User: The target is a YlxR family protein from Actinomycetota: MGPERTCIGCRRRTPQAELARISWSDPDGGGQGGLVVGRGGVGRGAWLHPDVGCAEALRPGALARALRRPLTDGQVAALLTAWPPR

The starting binder is a nanobody: QVQLVESGGGPVEAGGSLRLSCAASGRTIDDLLIAWFRQAPGKEREFLSVLNWRRDKPSIADSVKGRFTMSRDPAKITVYLQMNGLKPEDTAVYYCAAGVLQLWAFILGPDFYNDWGQGTQVTVSS

Structure prediction before any mutation:
């Protein structure tokens, strides 16, 4: 049995293997960071079903709260436009 | 890979409008994200907008929201960047780019996109 995470879209506890991980990465430490899907970021992750329904269910501010990081509307919109990962 | 060809650039007066086009060919694009970037002299490429072809869902960077919009014509397999209220600081080479959302992706960064057009110059005079 693998670990479970709460999907930030539908808010259901789900096996981690069924979810995509979103995190923040700032590899240079110079403020040019961005949202990363999957491995490649350190620190806090947020978990979201890789489907359009859960992307559309994401409440305002939920991703920023999950990552404990201010995000612009444009950053969130770009992520949700690109969703789901392939 | 996909070939991308930008057009519609040129000189324009401040306050004016331009519509850039990016025609795609060489493969099906249903699984692609198509993005616009720009690069002013001496600066890094700046993300402007992205459209998910399958969902026909665009988004616009905060820096140009309200002035720029992105759209597509599926019959011509073409995306557009409509630019209104142009300012001298919008002067740049504008690029069209294509990619897929992958693991390990900085969605707003140029490294995310695998295929790029040659660019089209936009010059806004005061």
């Amino acid at each position: 049995m693998g670990p479970e995470r709460t999907c930030i879209g539908c808010r259901r506890r789900t096996p981690q293997a069924e979810l995509a991980r979103i995190s923040w990465s700032d590899p240079d430490g110079g403020g040019q960071g961005g949202l990363v899907v999957g491995r490649g970021g350190v620190g806090r992750g947020a978990w979201l079903h890789p489907d359009v329904g859960c992307a559309e269910a994401l409440r305002p501010g939920a991703l920023a709260r999950a990552l404990r990081r201010p995000l612009t509307d444009g950053q969130v919109a770009a992520l949700l436009t690109a969703w789901p990962p392939r | 890979q996909v070939q991308l060809v930008e057009s519609g650039g040129g000189p324009v007066e401040a306050g004016g409008s331009l519509r850039l086009s990016c025609a795609a060919s060489g493969r099906t694009i249903d699984d692609l994200l198509i993005a616009w970037f720009r690069q002013a002299p001496g600066k890094e490429r700046e993300f402007l907008s992205v459209l998910n072809w399958r969902r026909d869902k665009p988004s616009i960077a905060d820096s140009v929201k309200g002035r720029f919009t992105m759209s597509r014509d599926p019959a011509k397999i073409t995306v557009y960047l409509q630019m209104n209220g142009l300012k001298p600081e919008d002067t740049a080479v504008y690029y069209c780019a294509a990619g897929v959302l992958q693991l390990w992706a900085f969605i707003l960064g140029p490294d995310f996109y695998n295929d790029w057009g040659q660019g089209t110059q936009v010059t806004v005079s005061s």

Where do they meet?

Expert: The binder's CDR2 and nearby framework lie along the target's D73–A82 helix. CDR3 touches that helix, the strand and loop around V37, and the tail ending at R86. Numbering is sequential along each chain, without an antibody scheme. All structures and binding effects here are computed predictions, not measurements.

User: How does L101M+L108M fare?

Expert: It is superior by the score and becomes the incumbent. Both CDR3 methionines keep the leucines' contacts: M101 with the target's V37, A82, W83, P85 and R86 backbone, and M108 with its Q75 and A78. Flexible chains may fit better, but neither replacement can be credited alone.

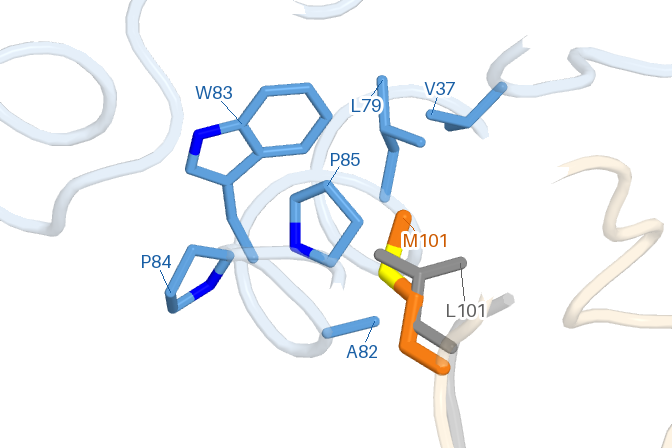
L101M near the target's V37, A82, W83 and P85, with the old side chain gray, the new orange and target residues blue. Here and below, any dashes link polar atoms that lie close in one sampled model; the text counts only contacts that most of the models share.

User: What about I107V?

Expert: By the score, it is inferior. In CDR3, I107 reaches the target's L79 and A82, while the shorter valine reaches only A82. The binder's V100 also leaves the target's R86. Reduced packing is a plausible cause.

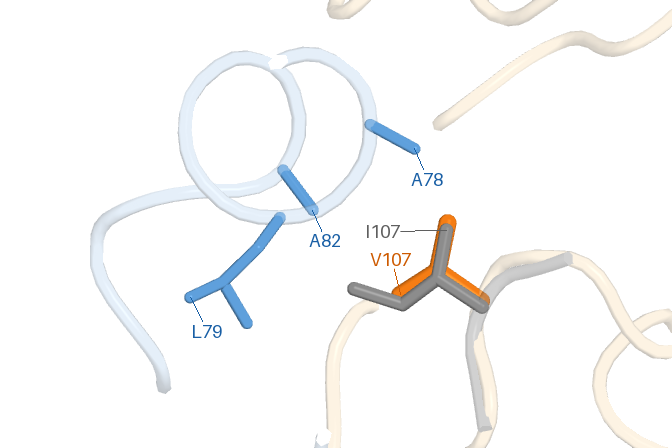
I107V beside the target's A78, L79 and A82.

User: And P58S, in CDR2?

Expert: This variant is superior by the score and is carried forward. Either residue only grazes the target's T81, but the binder's R55 gains a hydrogen bond to the T81 backbone. Removing proline's constraint may let the loop settle.

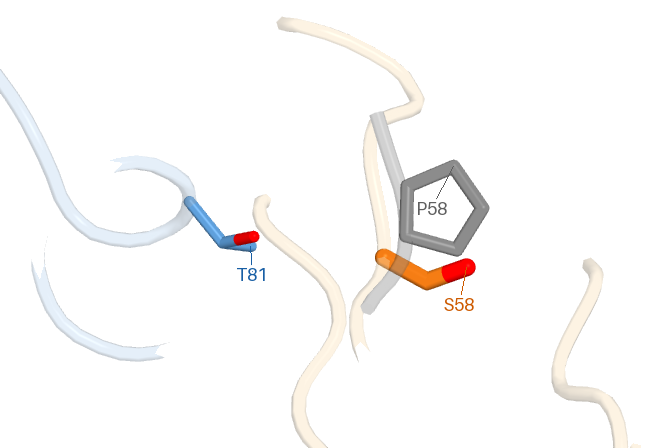
P58S beside the target's T81.

User: What does D30N+S59E+M101V do?

Expert: It is far inferior by the score. Beforehand, the binder's D30 has no stable contact, S59 hydrogen-bonds to the target's T81, and M101 pairs backbones with the target's R86. The variant has no reliable predicted placement, so contacts cannot assign blame.

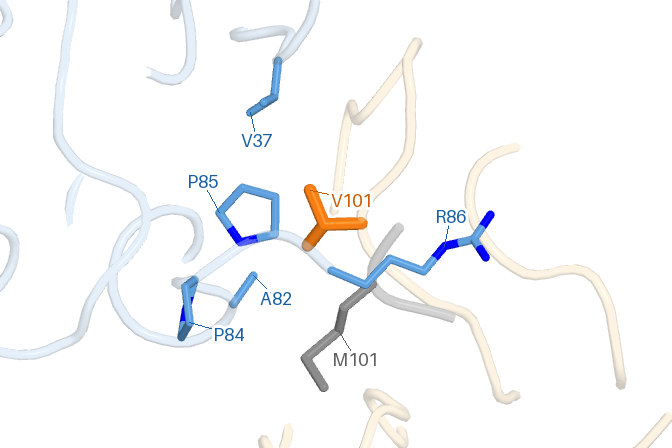
M101V with the target's V37, A82, P85 and R86.

User: How about A105S?

Expert: The score is about level, so the incumbent stays. This CDR3 alanine brushes the target's L35 and V36. Serine also brushes V37, but its hydroxyl finds no partner.

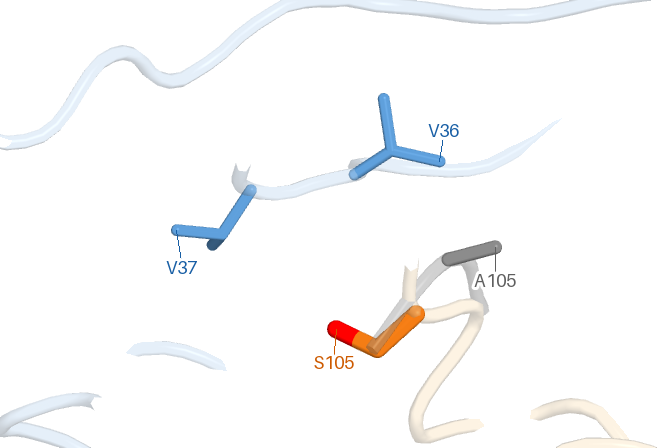
A105S beside the target's V36 and V37.

User: And R55E+S58F?

Expert: The pair is inferior by the score. The binder's R55 hydrogen-bonds to the target backbone at L80, T81 and W83. Glutamate keeps the packing on the target's V52 but cannot donate to backbone carbonyls, a likely cost. F58, like serine, hardly meets the target's T81, though its share is not isolated.

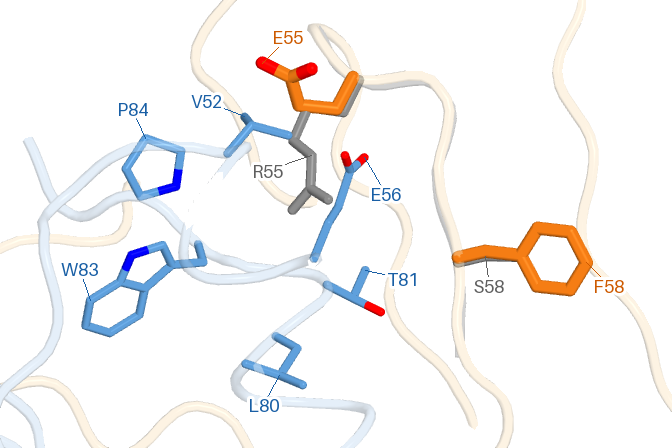
R55E+S58F with the target's V52, L80, T81 and W83.

User: What happens with S59F?

Expert: It ranks inferior by the score. In CDR2, S59 rests on the target's A77 and hydrogen-bonds to T81. The ring spreads over G74, A77, A78 and T81 but forfeits that bond. The binder's V50 also leaves the helix, and its D62 loses a hydrogen bond to the target's T72, suggesting that bulk displaces neighbours.

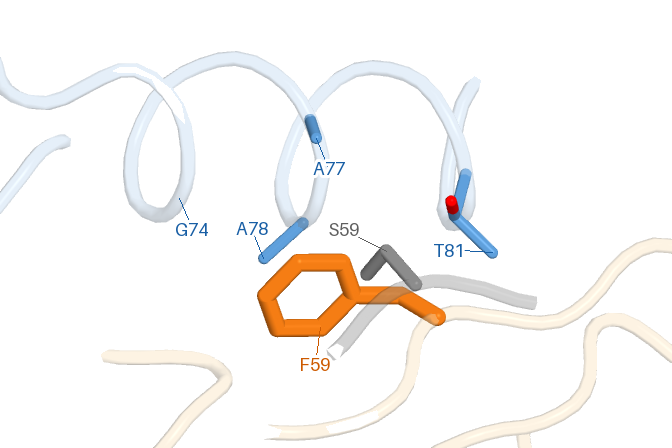
S59F against the target's G74, A77, A78 and T81.

User: And N52T?

Expert: By the score, this is far inferior. The binder's N52, in CDR2, packs on the target's T81 and hydrogen-bonds to the T81 and W83 backbone. Threonine merely skims T81, and the binder's R55 loses its bond to the target's L80. The amide's reach and geometry appear important.

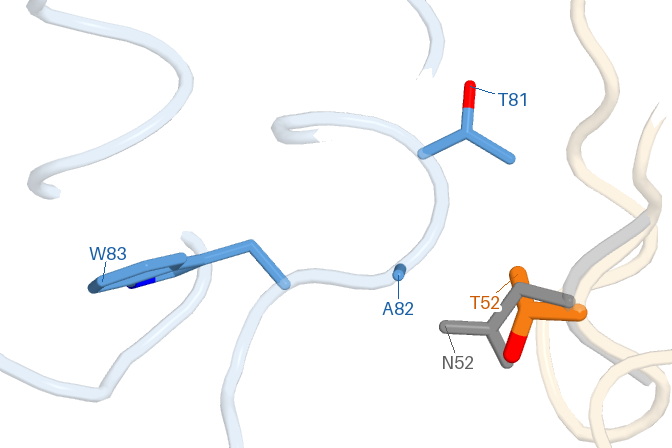
N52T near the target's T81, A82 and W83.

User: What of R55P+S58I?

Expert: This variant is far inferior by the score. Proline still touches the target's V52 but makes none of arginine's hydrogen bonds, and it may distort CDR2. I58 stays marginal to the target's T81. The lost bonds are the likeliest cause, although both replacements could matter.

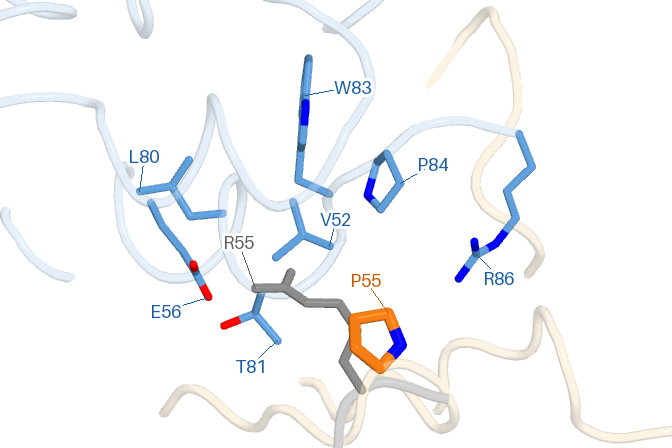
R55P with the target's V52, L80, T81 and W83.

User: How does S59Q compare?

Expert: It comes out far inferior by the score. Glutamine packs on the target's A77, A78 and T81 without serine's hydrogen bond, and the binder's V50 and D62 lose the same contacts as with phenylalanine. Polarity apparently cannot make up for excess length.

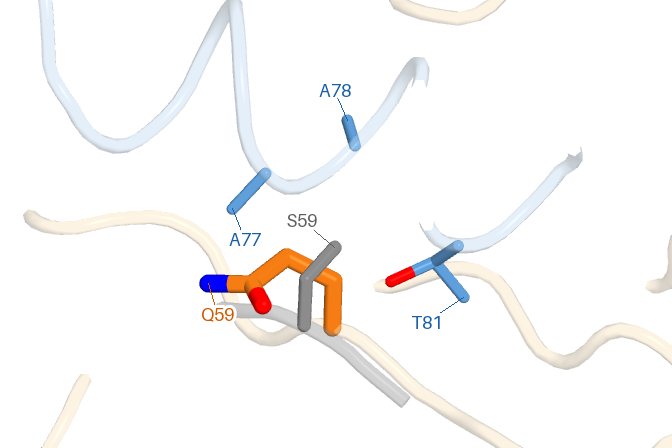
S59Q against the target's A77, A78 and T81.

User: And W104D, in CDR3?

Expert: Superior by the score, it becomes the incumbent. Tryptophan packs on the target's V37 and A82. Aspartate gives that up, keeps the backbone pairing with V37, and both packs on the target's R39 and hydrogen-bonds to its backbone. A small acceptor seems well suited to this loop.

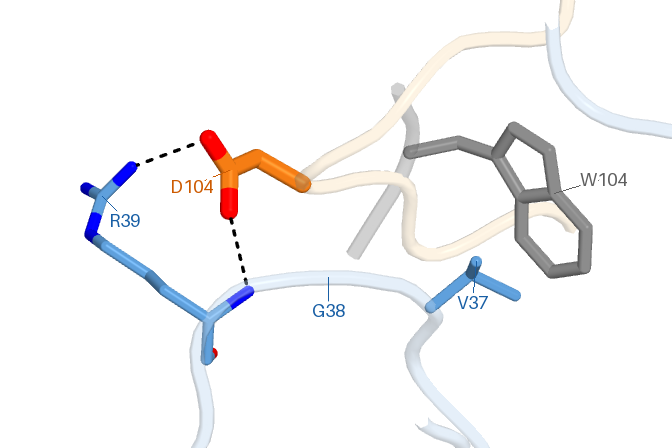
W104D near the target's V37, G38 and R39, with the old binder laid onto the new pose.

User: What about K57R+S58R+S59G?

Expert: The score marks it far inferior. In CDR2, R57 trades lysine's packing on the target's T81 for a salt bridge to E56, while the binder's K65 gains one to the target's D73. R58 and G59 bond to T81 through their backbones. Losing serine's hydroxyl and A77 packing may outweigh these gains, but no replacement is isolated.

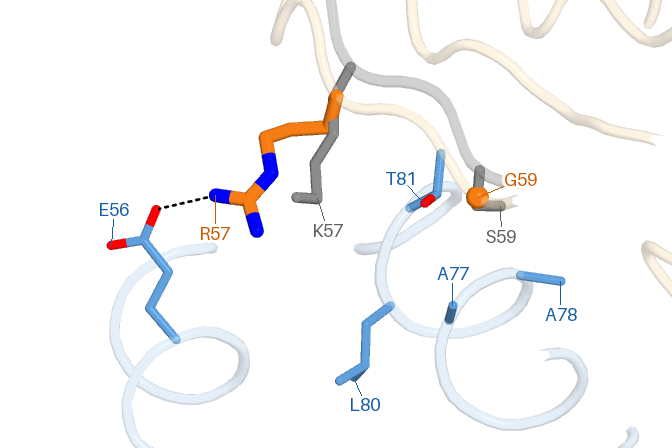
S59G and K57R with the target's E56, A77 and T81.

User: And L103G+A105S+I107V?

Expert: Together they are superior by the score, and all are kept. G103 only skims the target's V37, S105 retains alanine's backbone pairing with V37, and V107 retains isoleucine's packing on the target's A82. The binder's D104 loses its V37 pairing. These contacts do not explain the gain. Since A105S was neutral and I107V inferior on earlier incumbents, the glycine or the changed CDR3 context may matter.

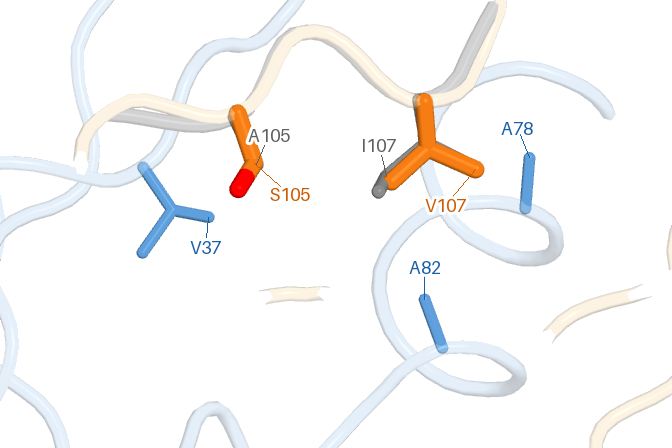
I107V and A105S with the target's V37, A78 and A82.

User: What does F106N do?

Expert: The score hardly moves, and the incumbent stands. This CDR3 ring lies on the target's G34 and V36, which asparagine only brushes. The binder's V107 gains the target's A78, while its D31 loses a salt bridge to R86. The ring appears dispensable here.

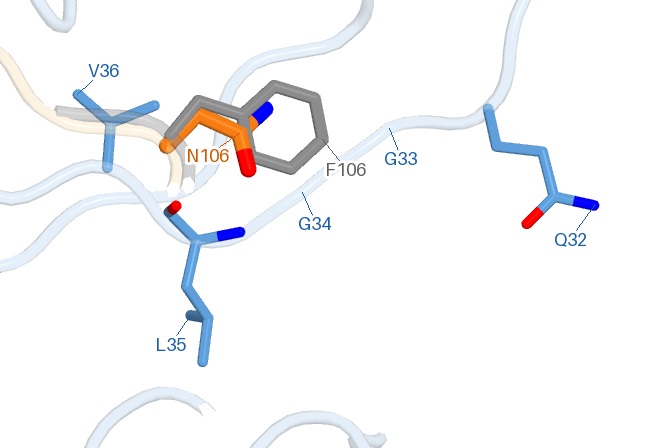
F106N beside the target's G34, L35 and V36.

User: How about D104G+M108L?

Expert: It is far inferior by the score. D104 hydrogen-bonds to the target backbone at R39 and G40, whereas glycine just grazes V37 and G38. The binder's F106 shifts from the target's strand to L79. L108 keeps methionine's contacts, so losing aspartate is the likelier cause, though unproven.

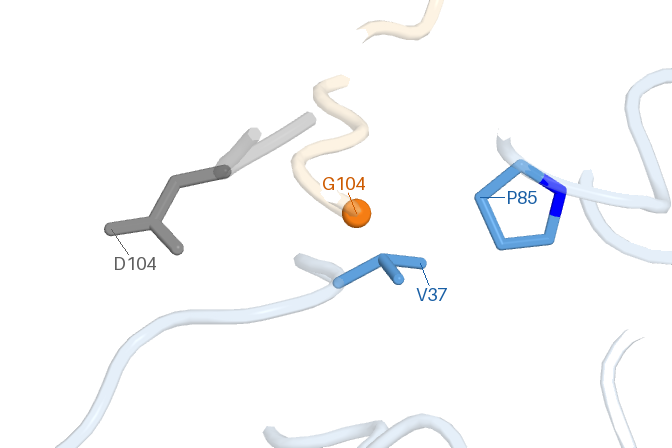
D104G with the target's V37 and P85, with the old binder laid onto the new pose.

User: And S59F+F106N?

Expert: By the score, the combination is far inferior. F59 again sacrifices the hydrogen bond to the target's T81, and the binder's F47 and V50 lose their helix contacts. N106 loosens contact with the target's strand. The single variants point mainly to S59F.

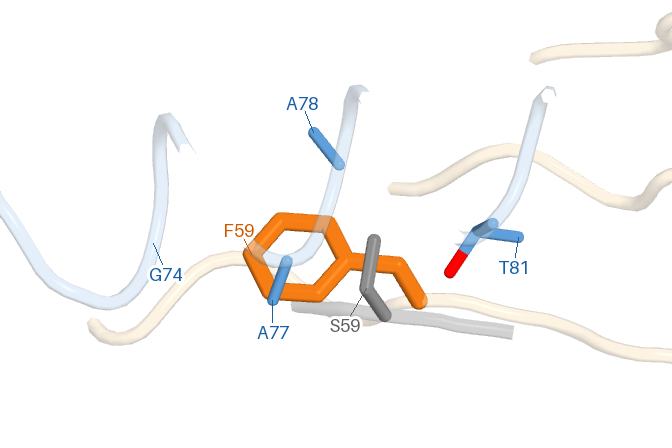
S59F against the target's G74, A77, A78 and T81.

User: What about D31G, in CDR1?

Expert: It is about equal by the score and is not adopted. Aspartate's salt bridge to the target's R86 disappears, and glycine makes no lasting contact, so that bridge seems to contribute little.

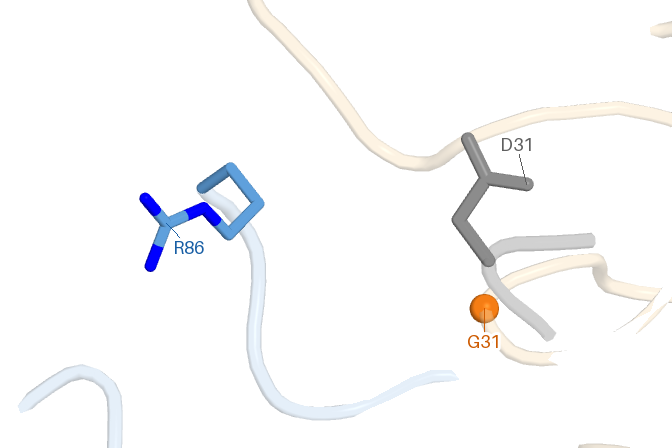
D31G near the target's R86.

User: Which design is best overall?

Expert: The incumbent carrying P58S+L101M+L103G+W104D+A105S+I107V+M108M's methionine at 108, that is, L108M, is far superior to the start by the score and has a confidently predicted interface: QVQLVESGGGPVEAGGSLRLSCAASGRTIDDLLIAWFRQAPGKEREFLSVLNWRRDKSSIADSVKGRFTMSRDPAKITVYLQMNGLKPEDTAVYYCAAGVMQGDSFVMGPDFYNDWGQGTQVTVSS

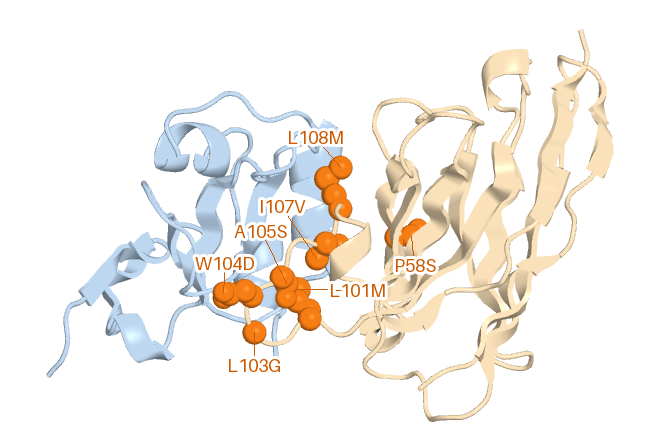
The final complex, with the target pale blue, the binder pale orange and side chains that differ from the start as orange spheres.

User: What does this target want from a binder?

Expert: The predictions favor precise hydrogen bonding around the target's T81. On the binder, that means an amide at 52 and arginine at 55 addressing the target backbone, plus a small hydroxyl at 59. Serine is preferred to proline at 58. The binder's F47 and V50 cover the helix, and D62 bonds near its start.

In CDR3, they favor aspartate at 104 for the target's R39–G40 backbone, backbone pairing from 105 to the target's V37, and nonpolar packing from 101, 107 and 108. The methionines at 101 and 108 are supported only as a pair, and valine at 107 only alongside G103 and S105. Binder positions 31 and 106 appear tolerant.

The predictions argue against bulk at 59, threonine at 52, and variants that strip the hydrogen-bonding side chains from 55 or 104. Extra packing or salt bridges do not make up for those lost bonds in the variants tried.